Designing a minibinder against a methyltransferase

The binder covers an exposed strand of a methyltransferase from a Deltaproteobacteria bacterium, along with the hydrophobic and charged side chains around it. The third strand of the 69-residue binder pairs with that target strand through backbone hydrogen bonds. All structures and binding effects here are computed and would need confirming by experiment.

Target sequence: MAEHQGRSARDGDPESGVQGPVRYAHNDYTEQSGPQRVRDLLGEEAERLLLGRFAVINVWKPIRGPVEQAPLAVCDARTIRPEDFVSTDLRYRDRTGEIYSLRWSPIHTWFYFPRMSADEAMLLKCFDSEPGRARFTAHSAFDDPGSPPDAPVRESIEVRTLAFFLAK

Starting binder: MEEYDDEGFSLIIPFVDKDGDEDELLEIEFYFPFSDFGIEPDEPLLLVVEVYFEYDGKIYETSFVVFVE

Folding the sequences together gives this model.
Amino acid sequence: MAEHQGRSARDGDPESGVQGPVRYAHNDYTEQSGPQRVRDLLGEEAERLLLGRFAVINVWKPIRGPVEQAPLAVCDARTIRPEDFVSTDLRYRDRTGEIYSLRWSPIHTWFYFPRMSADEAMLLKCFDSEPGRARFTAHSAFDDPGSPPDAPVRESIEVRTLAFFLAK
Amino acid sequence: MEEYDDEGFSLIIPFVDKDGDEDELLEIEFYFPFSDFGIEPDEPLLLVVEVYFEYDGKIYETSFVVFVE
């Protein structure tokens, strides 16, 4: 029972395959864990690829709309100060990952699609190795007070990409 | 099953249709243009793609590589 109540581990564990809504504000990678994910996935080829620019870009969308439970929201990066991100360890079965948690602030501005349809998608850039670009997207699921009490469970697809730009 | 070209990639994900026969296997196809990821079409790139798909309590996970000239 207590291990099943480790919802934070389930909610924050991309390798478990559990896709339950994550209800705390976060960005999936830090300055350190972005490159480390490349090393974990690509082994010997990683250092060559890390010499160039790479980004982690996620697309999230519902399979069936409208979303009536636990919609996904993103925070306007222009309202986030760097010190609002707090490095946070997530434990996996075979490794520890590091994310940024977002400290709450009354000045943060959040966006979401009300009743998001299957024709809509959210783009989340979770890392970019190039300085001067947008680098992180804080996001969270939240409890919408407008949700019906019997709203169906959210069904969605998340496509995470590690994009390596080879022209450089 | 994954397919791609110079404009995007497709995913074909099998699942059991809950509203049909109890053992009927169906497929959902998704198409993701590279522009959905903010990627310019004239840049050579390598994508390592990870998919998490949840439908009717079932979870599909896969990964693959896309190379675009």

Every mutation is in the binder. Each design is built on and compared with the reference, the best design so far, initially the starting binder.

1. Q: Binder loop residue Glu43 grazes target Phe165, and Phe53 in the pairing strand rests on target Ile63 and Ile157. What does E43Q/F53L do? A: Predicted binding is improved, and this design becomes the reference. Gln43 lies against target Phe165 and hydrogen-bonds to the Leu166 backbone, while Leu53 keeps only the Ile63 contact. A neutral amide may suit this nonpolar spot better than a carboxylate, though neither mutation is tested alone.

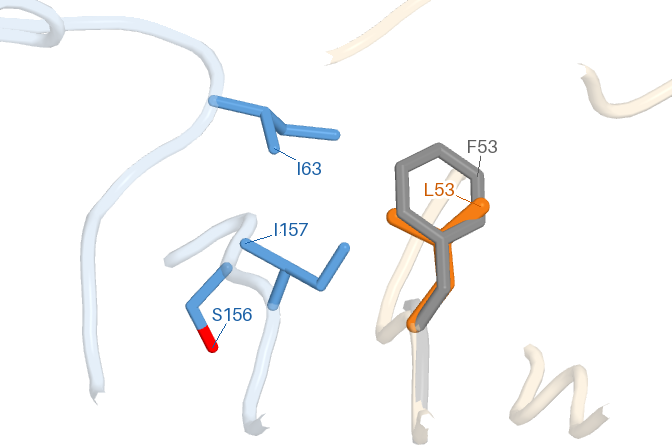
F53L near target Ile63, Ser156 and Ile157, with the old side chain gray, the new one orange and target residues blue. Dashes in these pictures mark polar contacts in a single prediction; the text goes by what most predictions agree on, which may be fewer bonds.

2. Q: In the binder's second strand, Phe30 contacts target Val59, Lys61 and Val159. Binder Asp36 brushes target Leu123, and binder Lys58 has no steady partner. How does F30W/D36N/K58E fare? A: Predicted binding is essentially unchanged, so the reference stays. Trp30 adds target Ile157 and Asn36 settles against Leu123, suggesting that extra contact need not bring a gain.

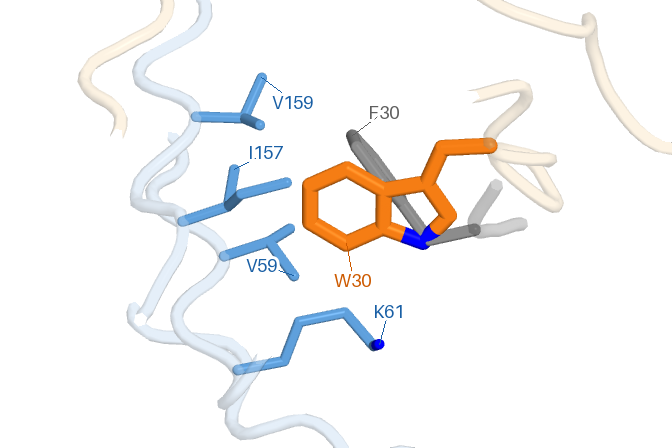
F30W with target Val59, Lys61, Ile157 and Val159.

3. Q: Binder loop residue Phe37 touches target Ile57, Leu123 and Lys125, while Glu50 in the pairing strand forms a salt bridge with target Arg37. What follows from F37D/E50V? A: The pair is expected to reduce affinity and is dropped. Asp37 makes no steady contact, and Val50 retains only its backbone bond to target Arg160. Lost hydrophobic burial, the lost polar partner or both could be responsible.

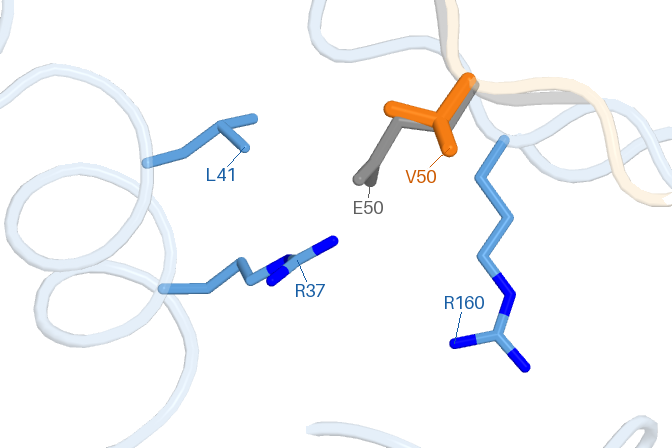
E50V with target Arg37, Leu41 and Arg160.

4. Q: Binder Pro44 touches target Lys168 and bonds to the Leu166 backbone, binder Val48 pairs with target Leu162, and binder Asp36 skims target Leu123. What about D36S/P44L/V48Y? A: The modelled interface deteriorates, and the reference stands. Tyr48 reaches target Leu41 and Leu42, Ser36 has no steady contact, and Leu44 moves to target Ala163 and Phe165. Nearby backbone bonds rearrange, so removing the proline may disturb the entry to the pairing strand.

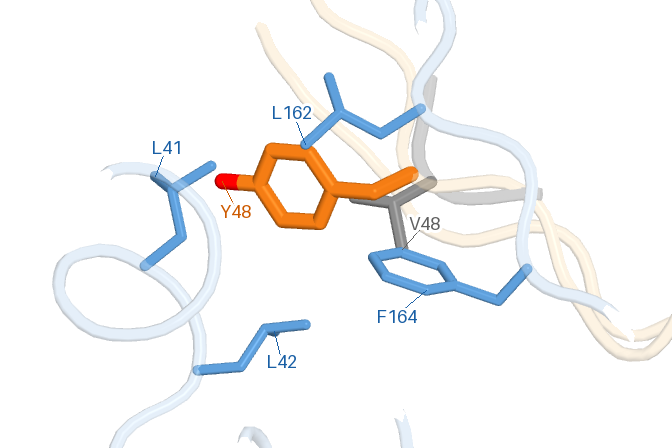
V48Y with target Leu41, Leu42, Leu162 and Phe164.

5. Q: F37A/Q43K replaces the ring lying on target Ile57, Leu123 and Lys125, and the amide engaging target Phe165 and Leu166. What is the effect? A: The pair is predicted to be tolerated, but is not kept. Ala37 still touches Ile57, and Lys43 only grazes target Lys168. Binder Ile39 now also contacts Ile57, perhaps compensating for the missing ring.

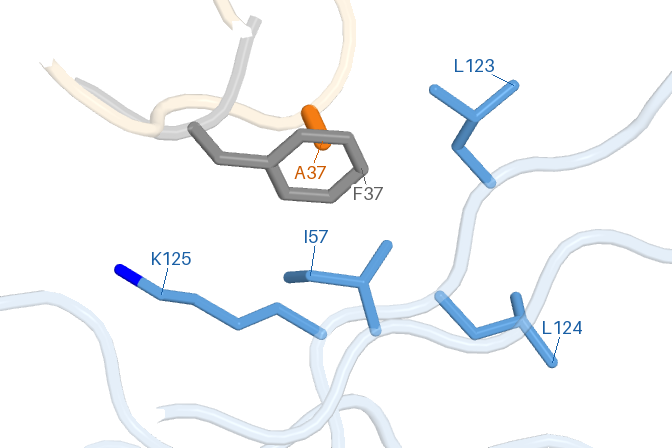
F37A with target Ile57, Leu123 and Lys125.

6. Q: Ile28 in the binder's second strand meets target Ile63 and Ile157, and binder loop residue Ile39 meets target Phe165. How does I28F/I39A compare? A: It is a better predicted binder and the new reference. Both positions keep their partners. Binder Phe37 leaves target Leu123 for Ala163 and Phe165, and its backbone bonds to target Arg53. Phe28 may fill its patch more fully, or the small Ala39 may make room for Phe37.

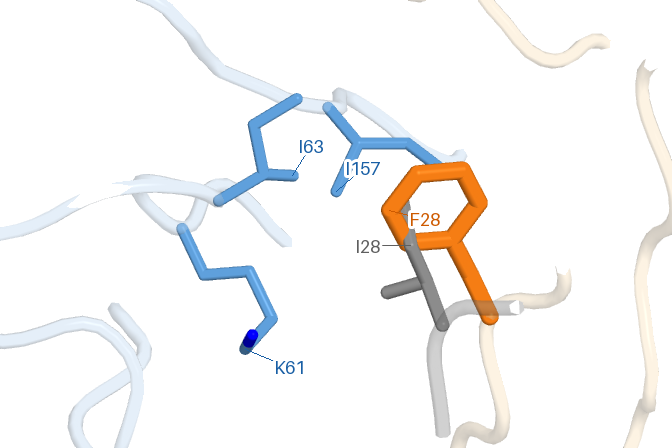
I28F with target Lys61, Ile63 and Ile157.

7. Q: Leu46 in the binder's pairing strand sits among target Leu49, Phe164 and Leu166. Binder Glu40 brushes target Lys168, and binder Ile59 lacks a steady contact. What does E40Y/L46Y/I59L do? A: Predicted binding is about the same, and the reference holds. Tyr46 keeps the same partners, so this patch appears to accept a ring. Neither Tyr40 nor Leu59 steadily engages the target.

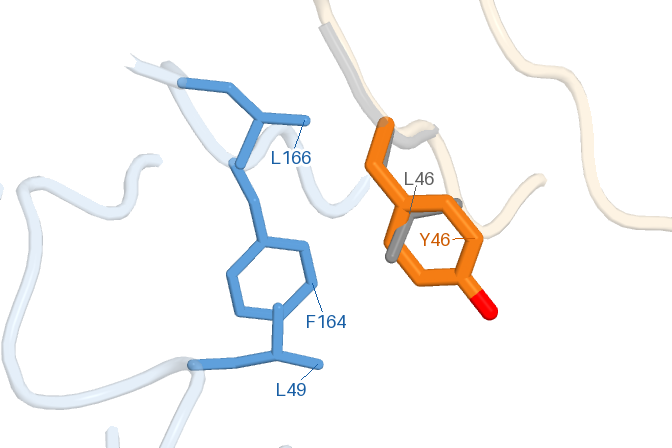
L46Y with target Leu49, Phe164 and Leu166.

8. Q: The backbone of binder loop residue Gly38 bonds to target Arg53. Along the pairing strand, Val51 touches target Ile157 and Val159, and Glu54 pairs with target Ser156. What comes of G38D/V51A/E54K? A: The set is expected to enhance affinity and is carried forward. Asp38 adds salt bridges to target Arg53, Lys125 and Arg133, despite nearby target Asp128. Lys54 adds a bond to the backbone of target Asp11, and Ala51 keeps only Val159. Matching the basic cluster is a plausible cause, but the mutations are not separated.

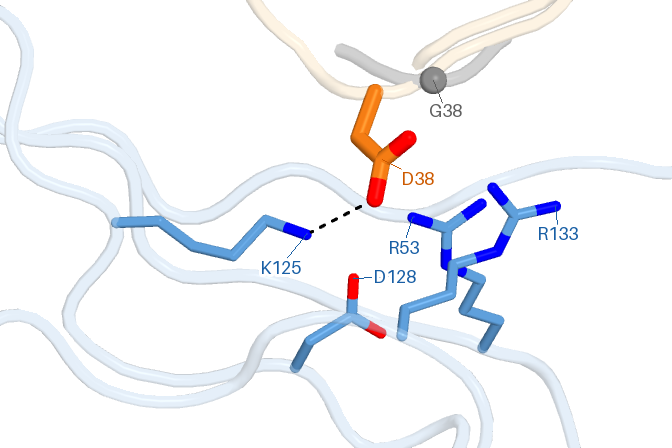
G38D with target Arg53, Lys125, Asp128 and Arg133.

9. Q: Binder Phe37 now rests on target Ile57, Thr161 and Ala163. F37Q/L46K/E50W replaces it, the leucine beside target Leu49 and the glutamate bridging to target Arg37. What results? A: This is a poorer predicted binder and is set aside. Gln37 loses the ring's contacts, Lys46 trades Leu49 for a salt bridge with target Glu45, and Trp50 trades Arg37 for target Leu41. Binder Asp38 also loses its bridge to target Arg53. The new contacts apparently cannot offset these losses.

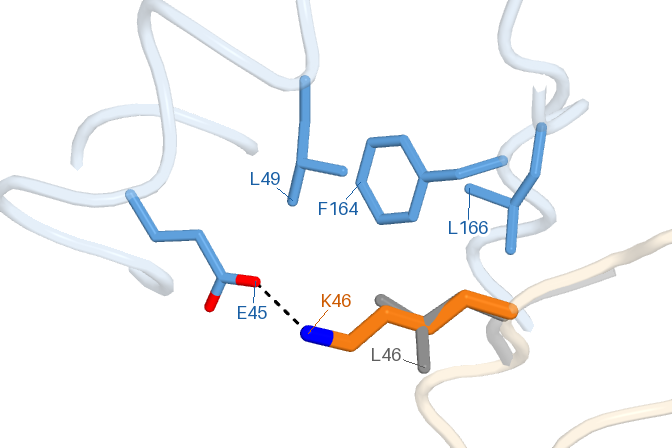
L46K with target Glu45, Leu49, Phe164 and Leu166.

10. Q: Binder Ala39 touches target Phe165, and binder Val49 skims target Val159, Arg160 and Thr161. How does changing both along with Phe37, in F37L/A39N/V49I, turn out? A: Predicted binding is reduced, so the reference remains. Asn39 keeps Phe165 and Ile49 contacts Thr161. Leu37 holds target Ile57 but misses Thr161 and Ala163, suggesting that leucine cannot span the ring's site.

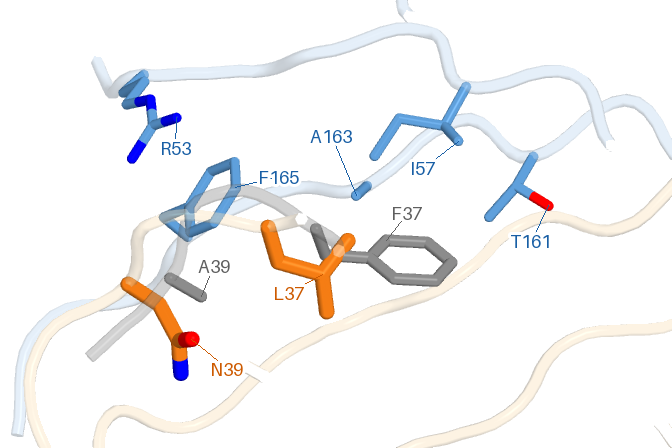
F37L/A39N with target Arg53, Ile57, Thr161, Ala163 and Phe165.

11. Q: V49S/E50Q alters the valine near target Thr161 and neutralizes the partner of target Arg37. What happens? A: The modelled interface is about as good, and the reference stays. Ser49 hydrogen-bonds to Thr161 and Gln50 to Arg37, so a neutral hydrogen bond may substitute for the salt bridge.

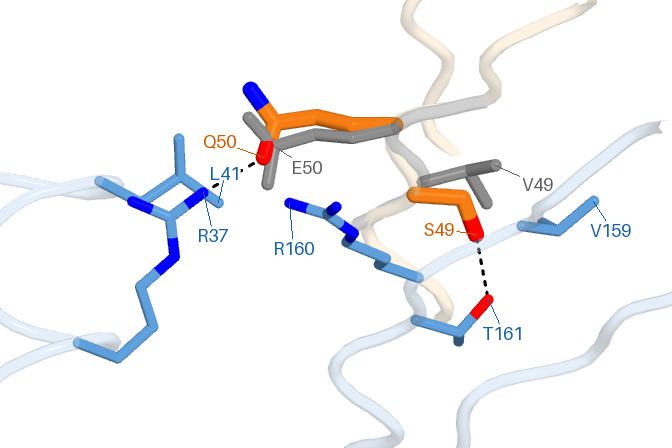
V49S/E50Q with target Arg37, Val159, Arg160 and Thr161.

12. Q: Binder loop residue Asp56 bonds through its backbone to target Glu155. What if its charge is reversed alongside the same serine mutation, in V49S/D56K? A: Predicted binding is effectively unchanged, and neither is kept. Ser49 again bonds to target Thr161. Lys56 retains the backbone bond without forming a salt bridge, which may explain why its charge matters little.

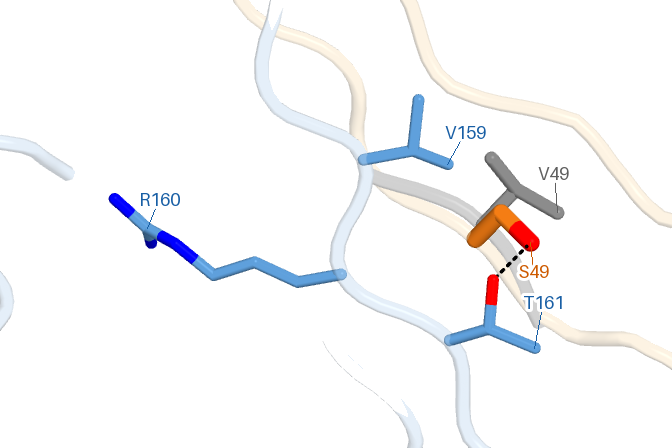
V49S with target Val159, Arg160 and Thr161.

13. Q: Binder Phe37 spans target Ile57, Thr161 and Ala163, and Leu45 in the pairing strand touches target Phe165. How does F37V/L45Q fare? A: It is predicted to be damaging and is discarded. Gln45 keeps Phe165, but Val37 reaches only Ile57, and binder Asp38 loses its bridge to target Arg53. Unlike design 5, this one has no binder Ile39 to cover for a smaller side chain, which may account for the difference.

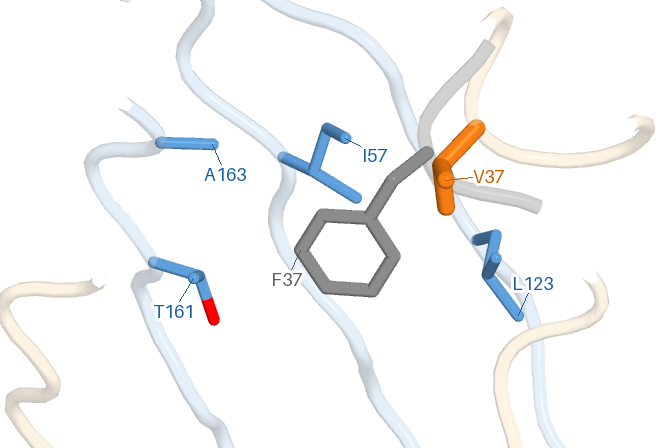
F37V with target Ile57, Leu123, Thr161 and Ala163.

14. Q: Binder Phe28 lies on target Ile63 and Ile157, and Glu61 in the binder's fourth strand grazes target Ser16. What does F28Y/E61D do? A: The mutations are predicted to be tolerated, without displacing the reference. Tyr28 keeps both isoleucines, suggesting room for a hydroxyl, while Asp61 has no steady contact.

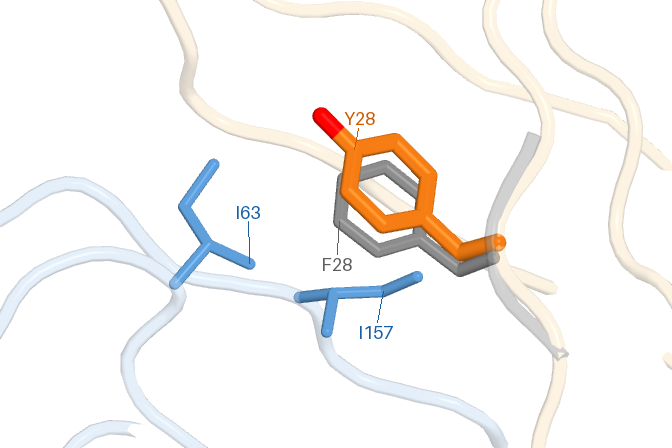
F28Y with target Ile63 and Ile157.

15. Q: Ser10 in the binder's first strand has no steady partner, whereas binder Glu50 bridges to target Arg37. What about S10E/E50Q? A: Predicted binding stays level, and the reference stands. Glu10 finds no partner either, and Gln50 again hydrogen-bonds to Arg37, apparently an adequate replacement.

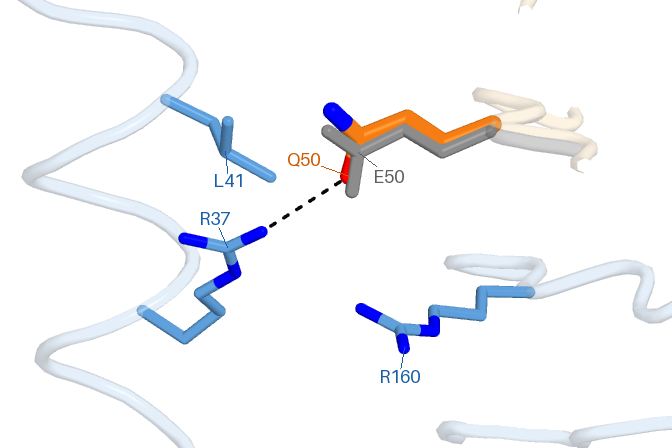
E50Q with target Arg37, Leu41 and Arg160.

16. Q: E50Q/D56K removes the binder's negative charges beside target Arg37 and Glu155. What is their joint effect? A: Expected affinity is much the same, and the reference is retained. Gln50 bonds to Arg37, and both positions keep their backbone bonds, so neither charge seems essential.

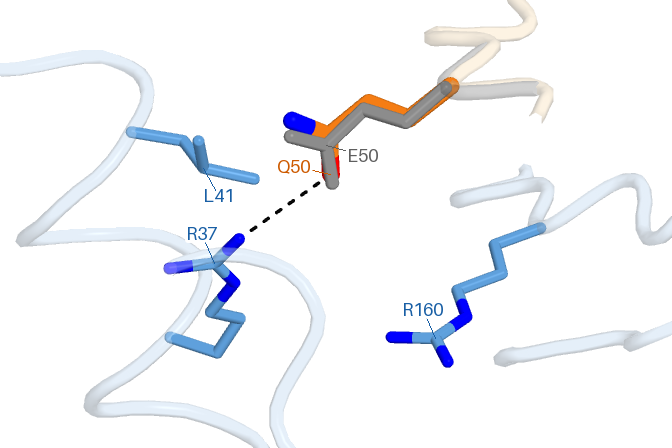
E50Q beside target Arg37, Leu41 and Arg160.

The best overall is design 8, a far better predicted binder than the start, with a confidently modelled interface. It carries I28F/G38D/I39A/E43Q/V51A/F53L/E54K.

Final binder: MEEYDDEGFSLIIPFVDKDGDEDELLEFEFYFPFSDFDAEPDQPLLLVVEAYLKYDGKIYETSFVVFVE

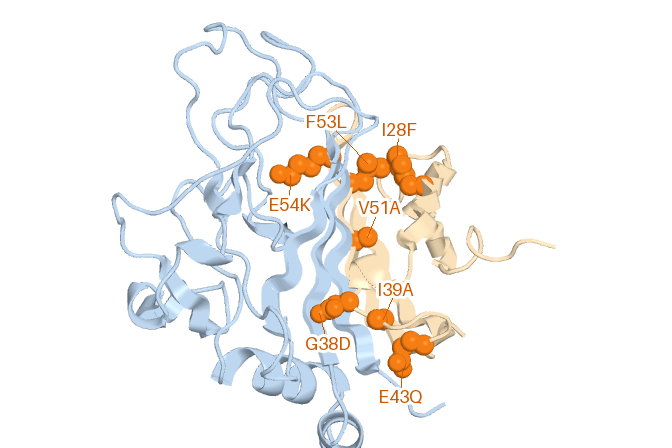
The final complex, with the target pale blue, the binder pale orange and side chains that differ from the start as orange spheres.

The predictions favor a binder whose positions 44, 46, 48, 50, 52 and 54 pair their backbone with the target from Leu166 to Ser156. Around that strand, they favor an aromatic residue at binder position 28 over target Ile63 and Ile157, and Phe37 beside a small residue 39 to cover target Ile57, Thr161 and Ala163. They also favor binder Asp38 facing the target's basic cluster and binder Gln43 against target Phe165. Binder position 30 accepts phenylalanine or tryptophan, 46 leucine or tyrosine, and 50 glutamate or glutamine.

The predictions argue against replacing binder Pro44, putting a hydrophobic residue at 50 or lysine at 46, and removing the ring at 37, particularly once Ile39 is gone. Because every design combines mutations, each of these preferences is an inference.